Shaping a minibinder against flavodoxin

The starting design is a helical minibinder of 68 residues, modelled against a flavodoxin from Bacillota. All structures and outcomes here are computed, and none has been checked in the laboratory.

Target: MSKTAIVYWSGTGNTEALANKIYESAKSLGKDVQIFTAGEFSEDKVGEFDTVIYGCPSMGCEQLEDFEFEPMFERCKPKLKDKSIALFGSYGWGGGEWMRQWEDDCRNIGANLIFESIICNDAPDDEALSKCEELAKTL

Starting binder: DFYELLERVKKVDPEIRKLFKKQLEKAEKYGKIGKLNNKFSELLEVVERYEKTGNDEEFIRAIRFVFQ

Predicted starting complex, target first:
Amino acid sequence: MSKTAIVYWSGTGNTEALANKIYESAKSLGKDVQIFTAGEFSEDKVGEFDTVIYGCPSMGCEQLEDFEFEPMFERCKPKLKDKSIALFGSYGWGGGEWMRQWEDDCRNIGANLIFESIICNDAPDDEALSKCEELAKTL
Amino acid sequence: DFYELLERVKKVDPEIRKLFKKQLEKAEKYGKIGKLNNKFSELLEVVERYEKTGNDEEFIRAIRFVFQ
């Protein structure tokens, strides 16, 4: 059975809502999925999972959250070459620019992006929640 | 007045001040002025804390958090 980790940081709860939707959808389909906050996950865990789904909102200036999430993600990077991953997050101010940059970073390190990145402006809308369900089906 | 907040942080690292200014301008570009106005008291608290501490790293983290 394929093993999946969902790893996220959330400040306002919008990214957490996406994480929970992916998690609950995967659980209802009988998938082997575990959910972690950024502080609970480390690069040592990357090899334990076939797929790692990372979530982080756009912080101001189109950056990943820089106290917990980004340091954790930077430590994971050396282990993400050829790794199956997917990305998600909420944004409040820009136009999704952080996710395009994050996708480029992942491609540059050679990660295998298995699904379109899931983004939403503020709280998840029906389209974003439907994409969370579709991602869960692929696991 | 948001331009007044920019003036009050003119001693912060110029690159950080530029990022703060750009975030304010982005709010206008994407039609978020009302949302920005609702954040004024929060931004004022961030600026006031900076005036007491002089901590550039704390300032930019707080700005990034407000504008998530």

The binder sits mostly against target loops. Its Ala27 (helix 2), Lys32, Lys35, Leu36 and Lys39 (helix 3) and Phe67 (helix 4) gather around the target's Trp93. Helix 2 also meets the target's Cys61 and Glu62, while helix 4 and the terminal Gln68 reach the target's Trp9, Thr12, Met59, Gly60 and Asp66. Each round makes swaps in the parent, the best binder up to that point, and is judged against it.

1. What happens with histidine in place of Tyr30, aspartate in place of Leu36, asparagine in place of Lys39 and lysine in place of Gln68? Result: Predicted affinity is lower, and the parent stays. The variant cannot be placed reliably, so its contacts are unknown. In the parent, Tyr30 lies against the target's Gly94 and Gly95, and the other three residues touch its Trp93. Short polar side chains at 36 and 39 may cover that ring poorly, though no swap is tested alone.

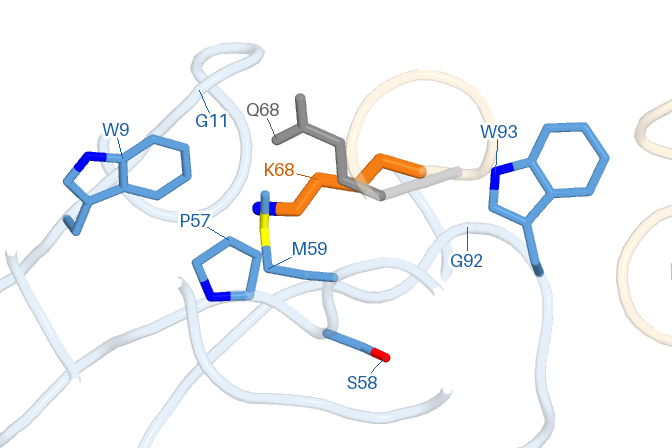
Lysine in place of Gln68, laid onto the parent's pose near the target's Trp9, Met59 and Trp93, with the old side chain gray, the new one orange and target residues blue. Each close-up shows one of several predicted models, with close polar atoms joined by dashes; the text follows the consensus of the predictions, so the two can differ.

2. How does the binder fare with aspartate in place of Lys39, tyrosine in place of Arg61, isoleucine in place of Phe67 and arginine in place of Gln68? Result: It ranks worse and is set aside. No dependable pose emerges. The swaps remove Arg61's salt bridge to the target's Asp66 and alter three residues touching the target's Trp93, any of which could matter.

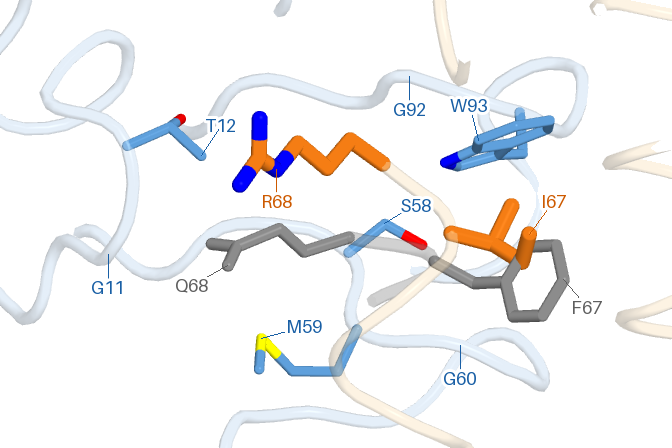
Arginine in place of Gln68 and isoleucine in place of Phe67, laid onto the parent's pose near the target's Thr12, Met59 and Trp93.

3. What about lysine in place of Glu15, glutamate in place of Ile33 and glutamate in place of Gln68? Result: Computed binding goes down, so the parent is kept. Of these residues, only Gln68 consistently touches the target, at Thr12, Met59 and Trp93. With the variant's pose uncertain, contacts cannot explain the loss.

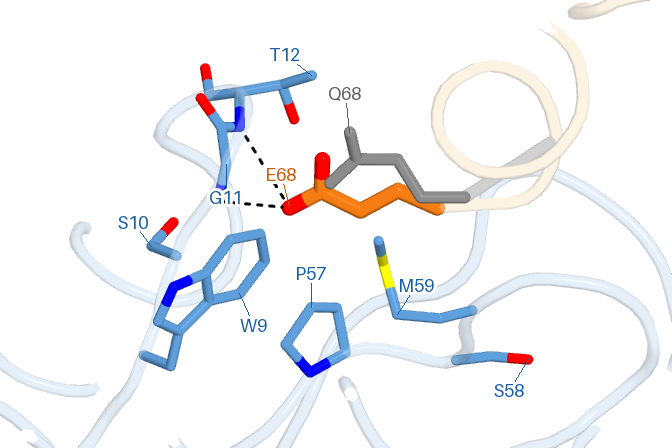
Glutamate in place of Gln68, near the target's Trp9, Gly11, Thr12 and Met59.

4. What comes of asparagine in place of Gln23, histidine in place of Tyr30, arginine in place of Phe65 and glutamate in place of Gln68? Result: Predicted affinity is about level, and the parent stands. Glu68 hydrogen-bonds to the backbone of the target's Gly11 and Thr12, a loop suited to holding a negative charge. Arg65 trades contact with the target's Trp9 for a salt bridge to its Glu65. Asn23 touches the target's Gly60 and Cys61 without the old hydrogen bond, and His30 retains only the target's Gly94. Gains and losses may cancel.

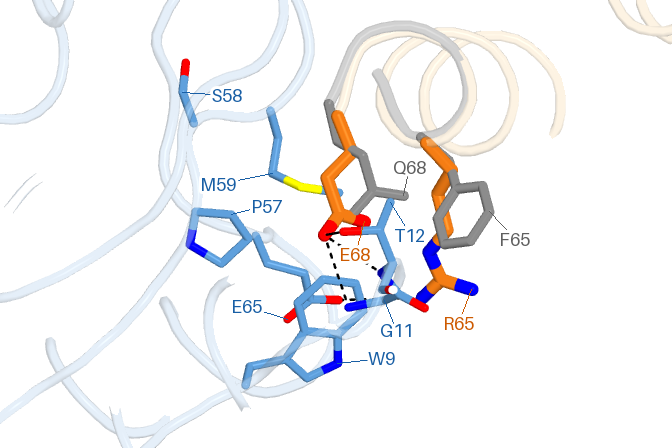
Glutamate in place of Gln68 and arginine in place of Phe65, with the target's Trp9, Gly11, Thr12 and Glu65.

5. What is the effect of histidine in place of Leu19, tyrosine in place of Gln23 and valine in place of Arg64? Result: The variant comes out behind in the prediction and is dropped. In the parent, Leu19 and Gln23 meet the target's Cys61, while Arg64 meets its Gly60 and Asp66. A bulky ring at 23 might crowd this loop, but there is no trustworthy pose to confirm it.

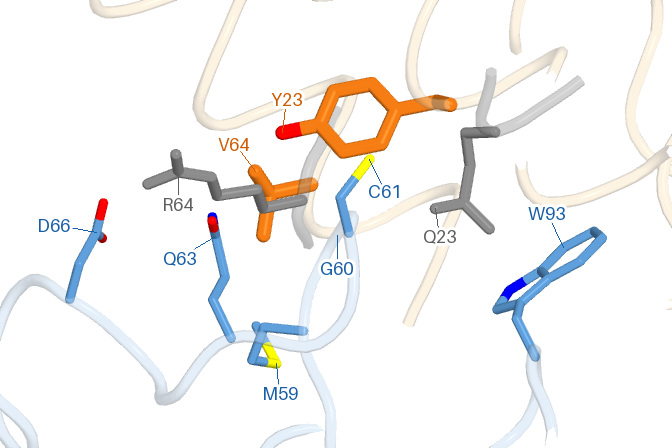
Valine in place of Arg64 and tyrosine in place of Gln23, near the target's Gly60, Cys61 and Asp66.

6. What follows from threonine in place of Ala27, aspartate in place of Lys35 and leucine in place of Phe67? Result: Predicted affinity is lower, leaving the parent unchanged. All three original residues touch the target's Trp93, and Lys35 also bonds to its Gly92 backbone and Asp122. Aspartate could turn that salt bridge into repulsion, although the new pose is unresolved and the blame may be shared.

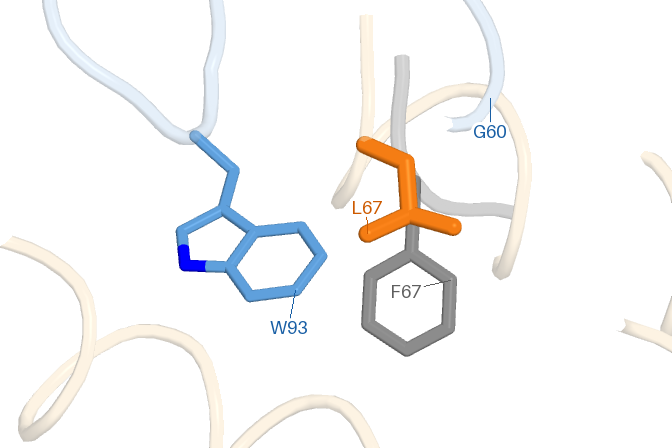
Leucine in place of Phe67, beside the target's Gly60 and Trp93.

7. What does isoleucine in place of Lys26 do? Result: Computed binding goes up, and this variant becomes the parent. Position 26, on helix 2, gives up a salt bridge to the target's Glu62 and rests against its Trp93, while the binder's Lys22 now reaches the target's Cys61. Nonpolar contact seems worth more here than a charge pair that water can compete for.

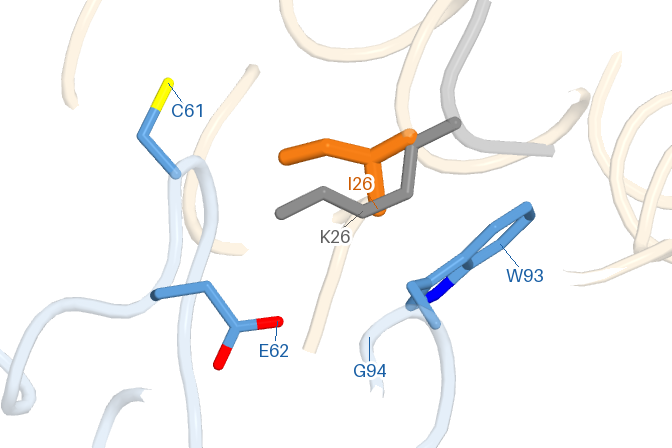
Isoleucine in place of Lys26, among the target's Cys61, Glu62 and Trp93.

8. How about lysine in place of Gln23, leucine in place of Val66 and isoleucine in place of Phe67? Result: The design ranks far worse and is discarded. In this parent, Gln23 lies against the target's Gly60 and Cys61, Phe67 meets its Trp93, and Val66 just grazes that ring. Added charge at 23 or a reshaped end of helix 4 could spoil the fit, but the pose is too uncertain to tell.

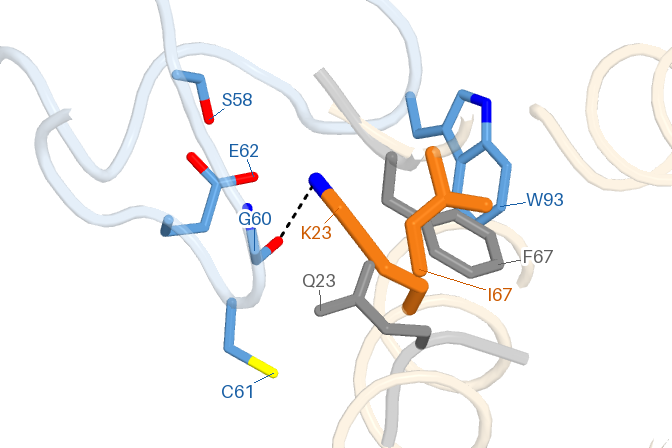
Lysine in place of Gln23 and isoleucine in place of Phe67, near the target's Gly60, Cys61 and Trp93.

9. What changes with leucine in place of Lys35, lysine in place of Arg64 and leucine in place of Gln68? Result: This set comes out behind in the prediction and is not kept. It yields no reliable pose. Lysine preserves the charge that Arg64 offers the target's Asp66, but leucine at 35 cannot form a salt bridge to the target's Asp122, a plausible cost. Gln68's side-chain contacts with the target's Gly11 and Met59 may also suffer.

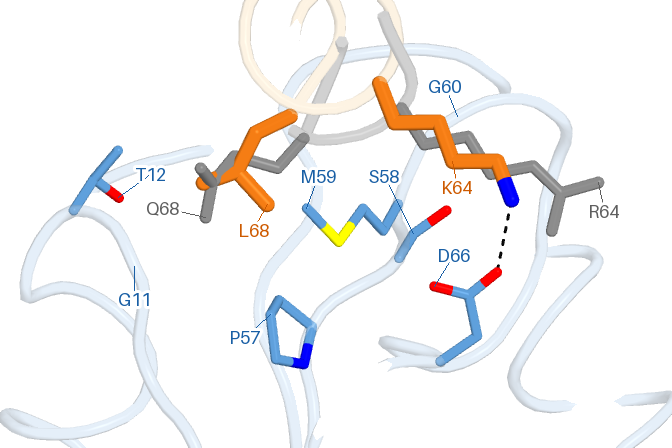
Leucine in place of Gln68 and lysine in place of Arg64, near the target's Gly11, Met59, Gly60 and Asp66.

10. Where do histidine in place of Tyr30, lysine in place of Ile60 and aspartate in place of Arg64 lead? Result: Predicted affinity is higher, and all three swaps carry forward. On helix 4, Lys60 takes over the salt bridge to the target's Asp66, while Phe67 inherits Arg64's contact and backbone hydrogen bond with the target's Gly60. Ile26 shifts from the target's Trp93 to its Cys61. Yet Asp64 puts a like charge near the target's Asp66, and His30 loses the target's Gly95 and Glu97, so the contacts do not clearly explain the gain.

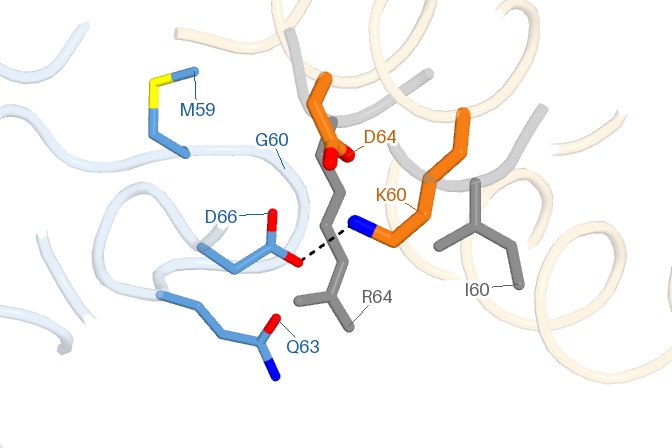
Aspartate in place of Arg64 and lysine in place of Ile60, near the target's Met59, Gly60 and Asp66.

11. What happens with leucine in place of Ala27? Result: Computed binding goes down sharply, so alanine stays. Ala27's methyl group sits against the target's Trp93, and the leucine variant finds no convincing pose. There is probably too little room for a larger side chain, even a nonpolar one.

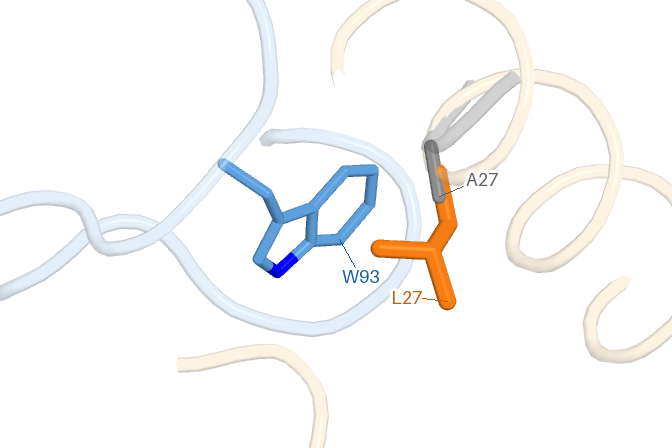
Leucine in place of Ala27, beside the target's Trp93.

12. And glycine in place of Ile26? Result: The variant ranks worse, and isoleucine is retained. Ile26 lies against the target's Cys61 and Glu62, whereas glycine makes no lasting contact. Losing that surface probably matters, and glycine may also loosen the helix.

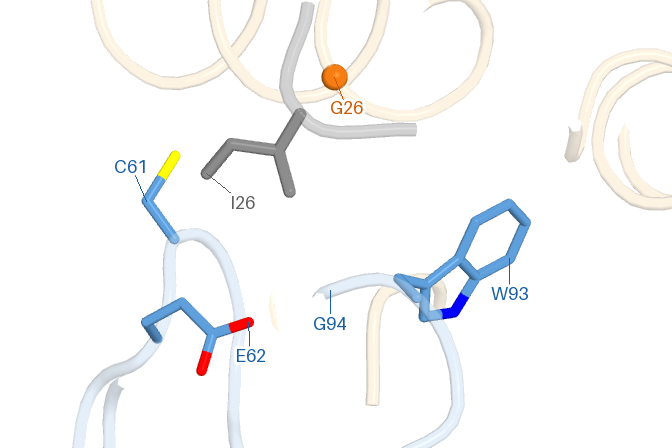
Glycine in place of Ile26, near the target's Cys61, Glu62 and Trp93.

13. What is the effect of methionine in place of Phe67? Result: Predicted affinity is lower, so the parent keeps phenylalanine. Methionine still touches the target's Trp93 and gains a backbone hydrogen bond to it, but the binder's Val66 loses its own such bond, and position 67 leaves the target's Gly60. A rigid ring may fill this space better than a flexible chain.

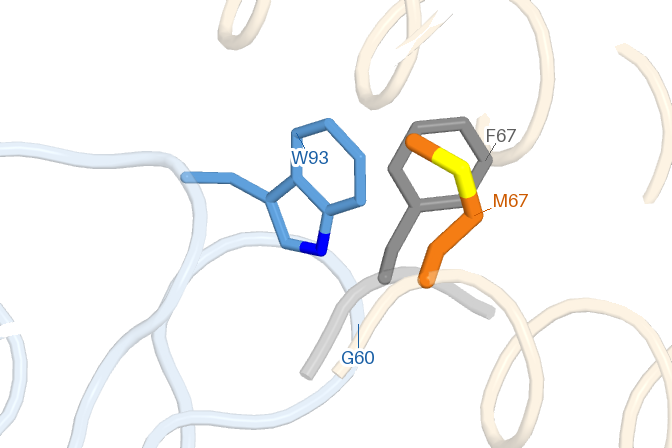
Methionine in place of Phe67, with the target's Gly60 and Trp93.

14. How does arginine in place of Ile26 fare? Result: It comes out far behind in the prediction and is rejected. Arginine could in principle pair with the target's Glu62, but no credible pose appears. Together with the lysine and glycine results, this suggests that the spot beside the target's Cys61 prefers a compact nonpolar side chain.

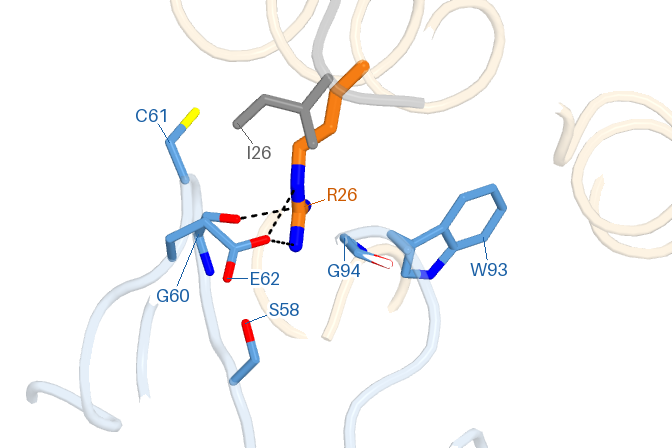
Arginine in place of Ile26, near the target's Cys61, Glu62 and Trp93.

15. What comes of tyrosine in place of Leu19, asparagine in place of Gln23 and leucine in place of Phe65? Result: Computed binding goes up by a large margin, giving a new parent. Tyr19 keeps leucine's contact with the target's Cys61 and adds a hydrogen bond to its Gly60 backbone. Asn23 stays against both residues and bonds to the Cys61 backbone. Leu65 leaves the target's Gly11 and only brushes its Trp9 and Met59. Elsewhere, Asp64 bonds to the target's Gly60 as Phe67 withdraws from it, and Arg61 pairs with the target's Glu65. Satisfying the loop's exposed backbone is a likely benefit, though no single swap can be credited.

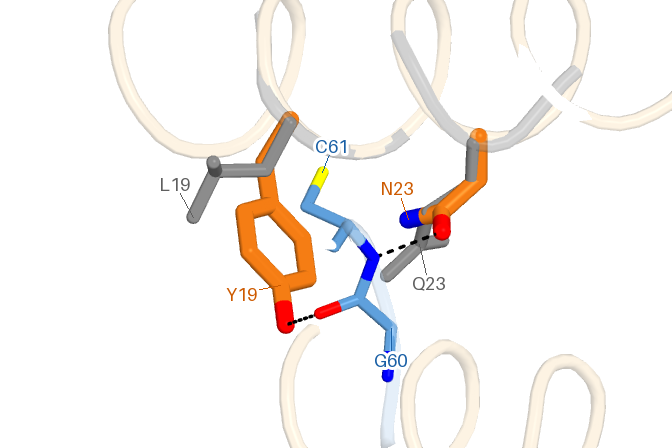
Asparagine in place of Gln23 and tyrosine in place of Leu19, beside the target's Gly60 and Cys61.

16. What about glutamate in place of Tyr3, glycine in place of Arg17, glutamate in place of Lys18 and arginine in place of Ile33? Result: The design ranks better, and all four swaps are adopted. These positions, spread over helices 1 to 3, make no persistent contact with the target before or after, so interface contacts do not account for the gain.

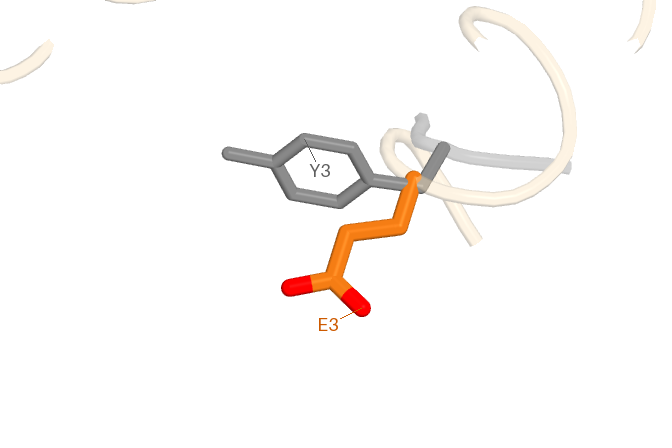
Glutamate in place of Tyr3, with no target residue close enough to draw.

17. What does serine in place of Lys60 do? Result: Predicted affinity is essentially unchanged, and lysine stays. Serine loses the salt bridge to the target's Asp66 and makes no replacement contact. That bridge apparently contributes little, which also cautions against crediting it for round 10.

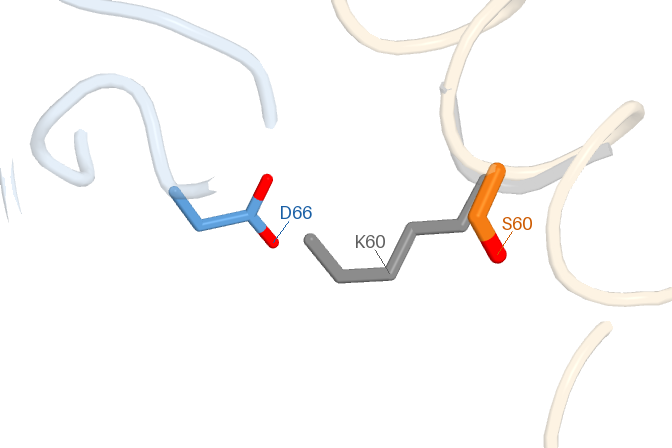
Serine in place of Lys60, near the target's Asp66.

The best design overall comes from round 16 and includes the swaps of rounds 7, 10 and 15. It ranks far better than the start, and its interface is predicted with confidence.

Final binder: DFEELLERVKKVDPEIGEYFKKNLEIAEKHGKRGKLNNKFSELLEVVERYEKTGNDEEFKRAIDLVFQ

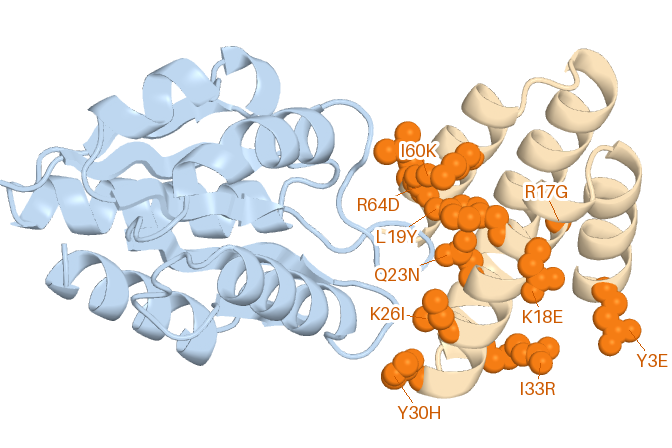
The final complex, with the target pale blue, the binder pale orange and side chains that differ from the start as orange spheres.

What does this target want from a binder? The predictions favor a close fit around its Trp93: a small side chain at binder position 27 and phenylalanine at 67, supported by Leu36 and the long stems of Lys32, Lys35 and Lys39. Lys35 also pairs with the target's Asp122, though it is never tested alone. Along the target's Met59 to Glu62 loop, they favor a compact nonpolar residue at binder position 26 and, as a group, the backbone hydrogen bonds made by Tyr19, Asn23 and Asp64. The binder's Gln68 reaches the target's Gly11 and Thr12, and glutamate is tolerated there in one combination.

The predictions argue against bulk at binder position 27, glycine or a long positive side chain at 26, and methionine at 67. They also give little reason to chase every salt bridge, since the one to the target's Glu62 is profitably traded away and the one from Lys60 appears dispensable.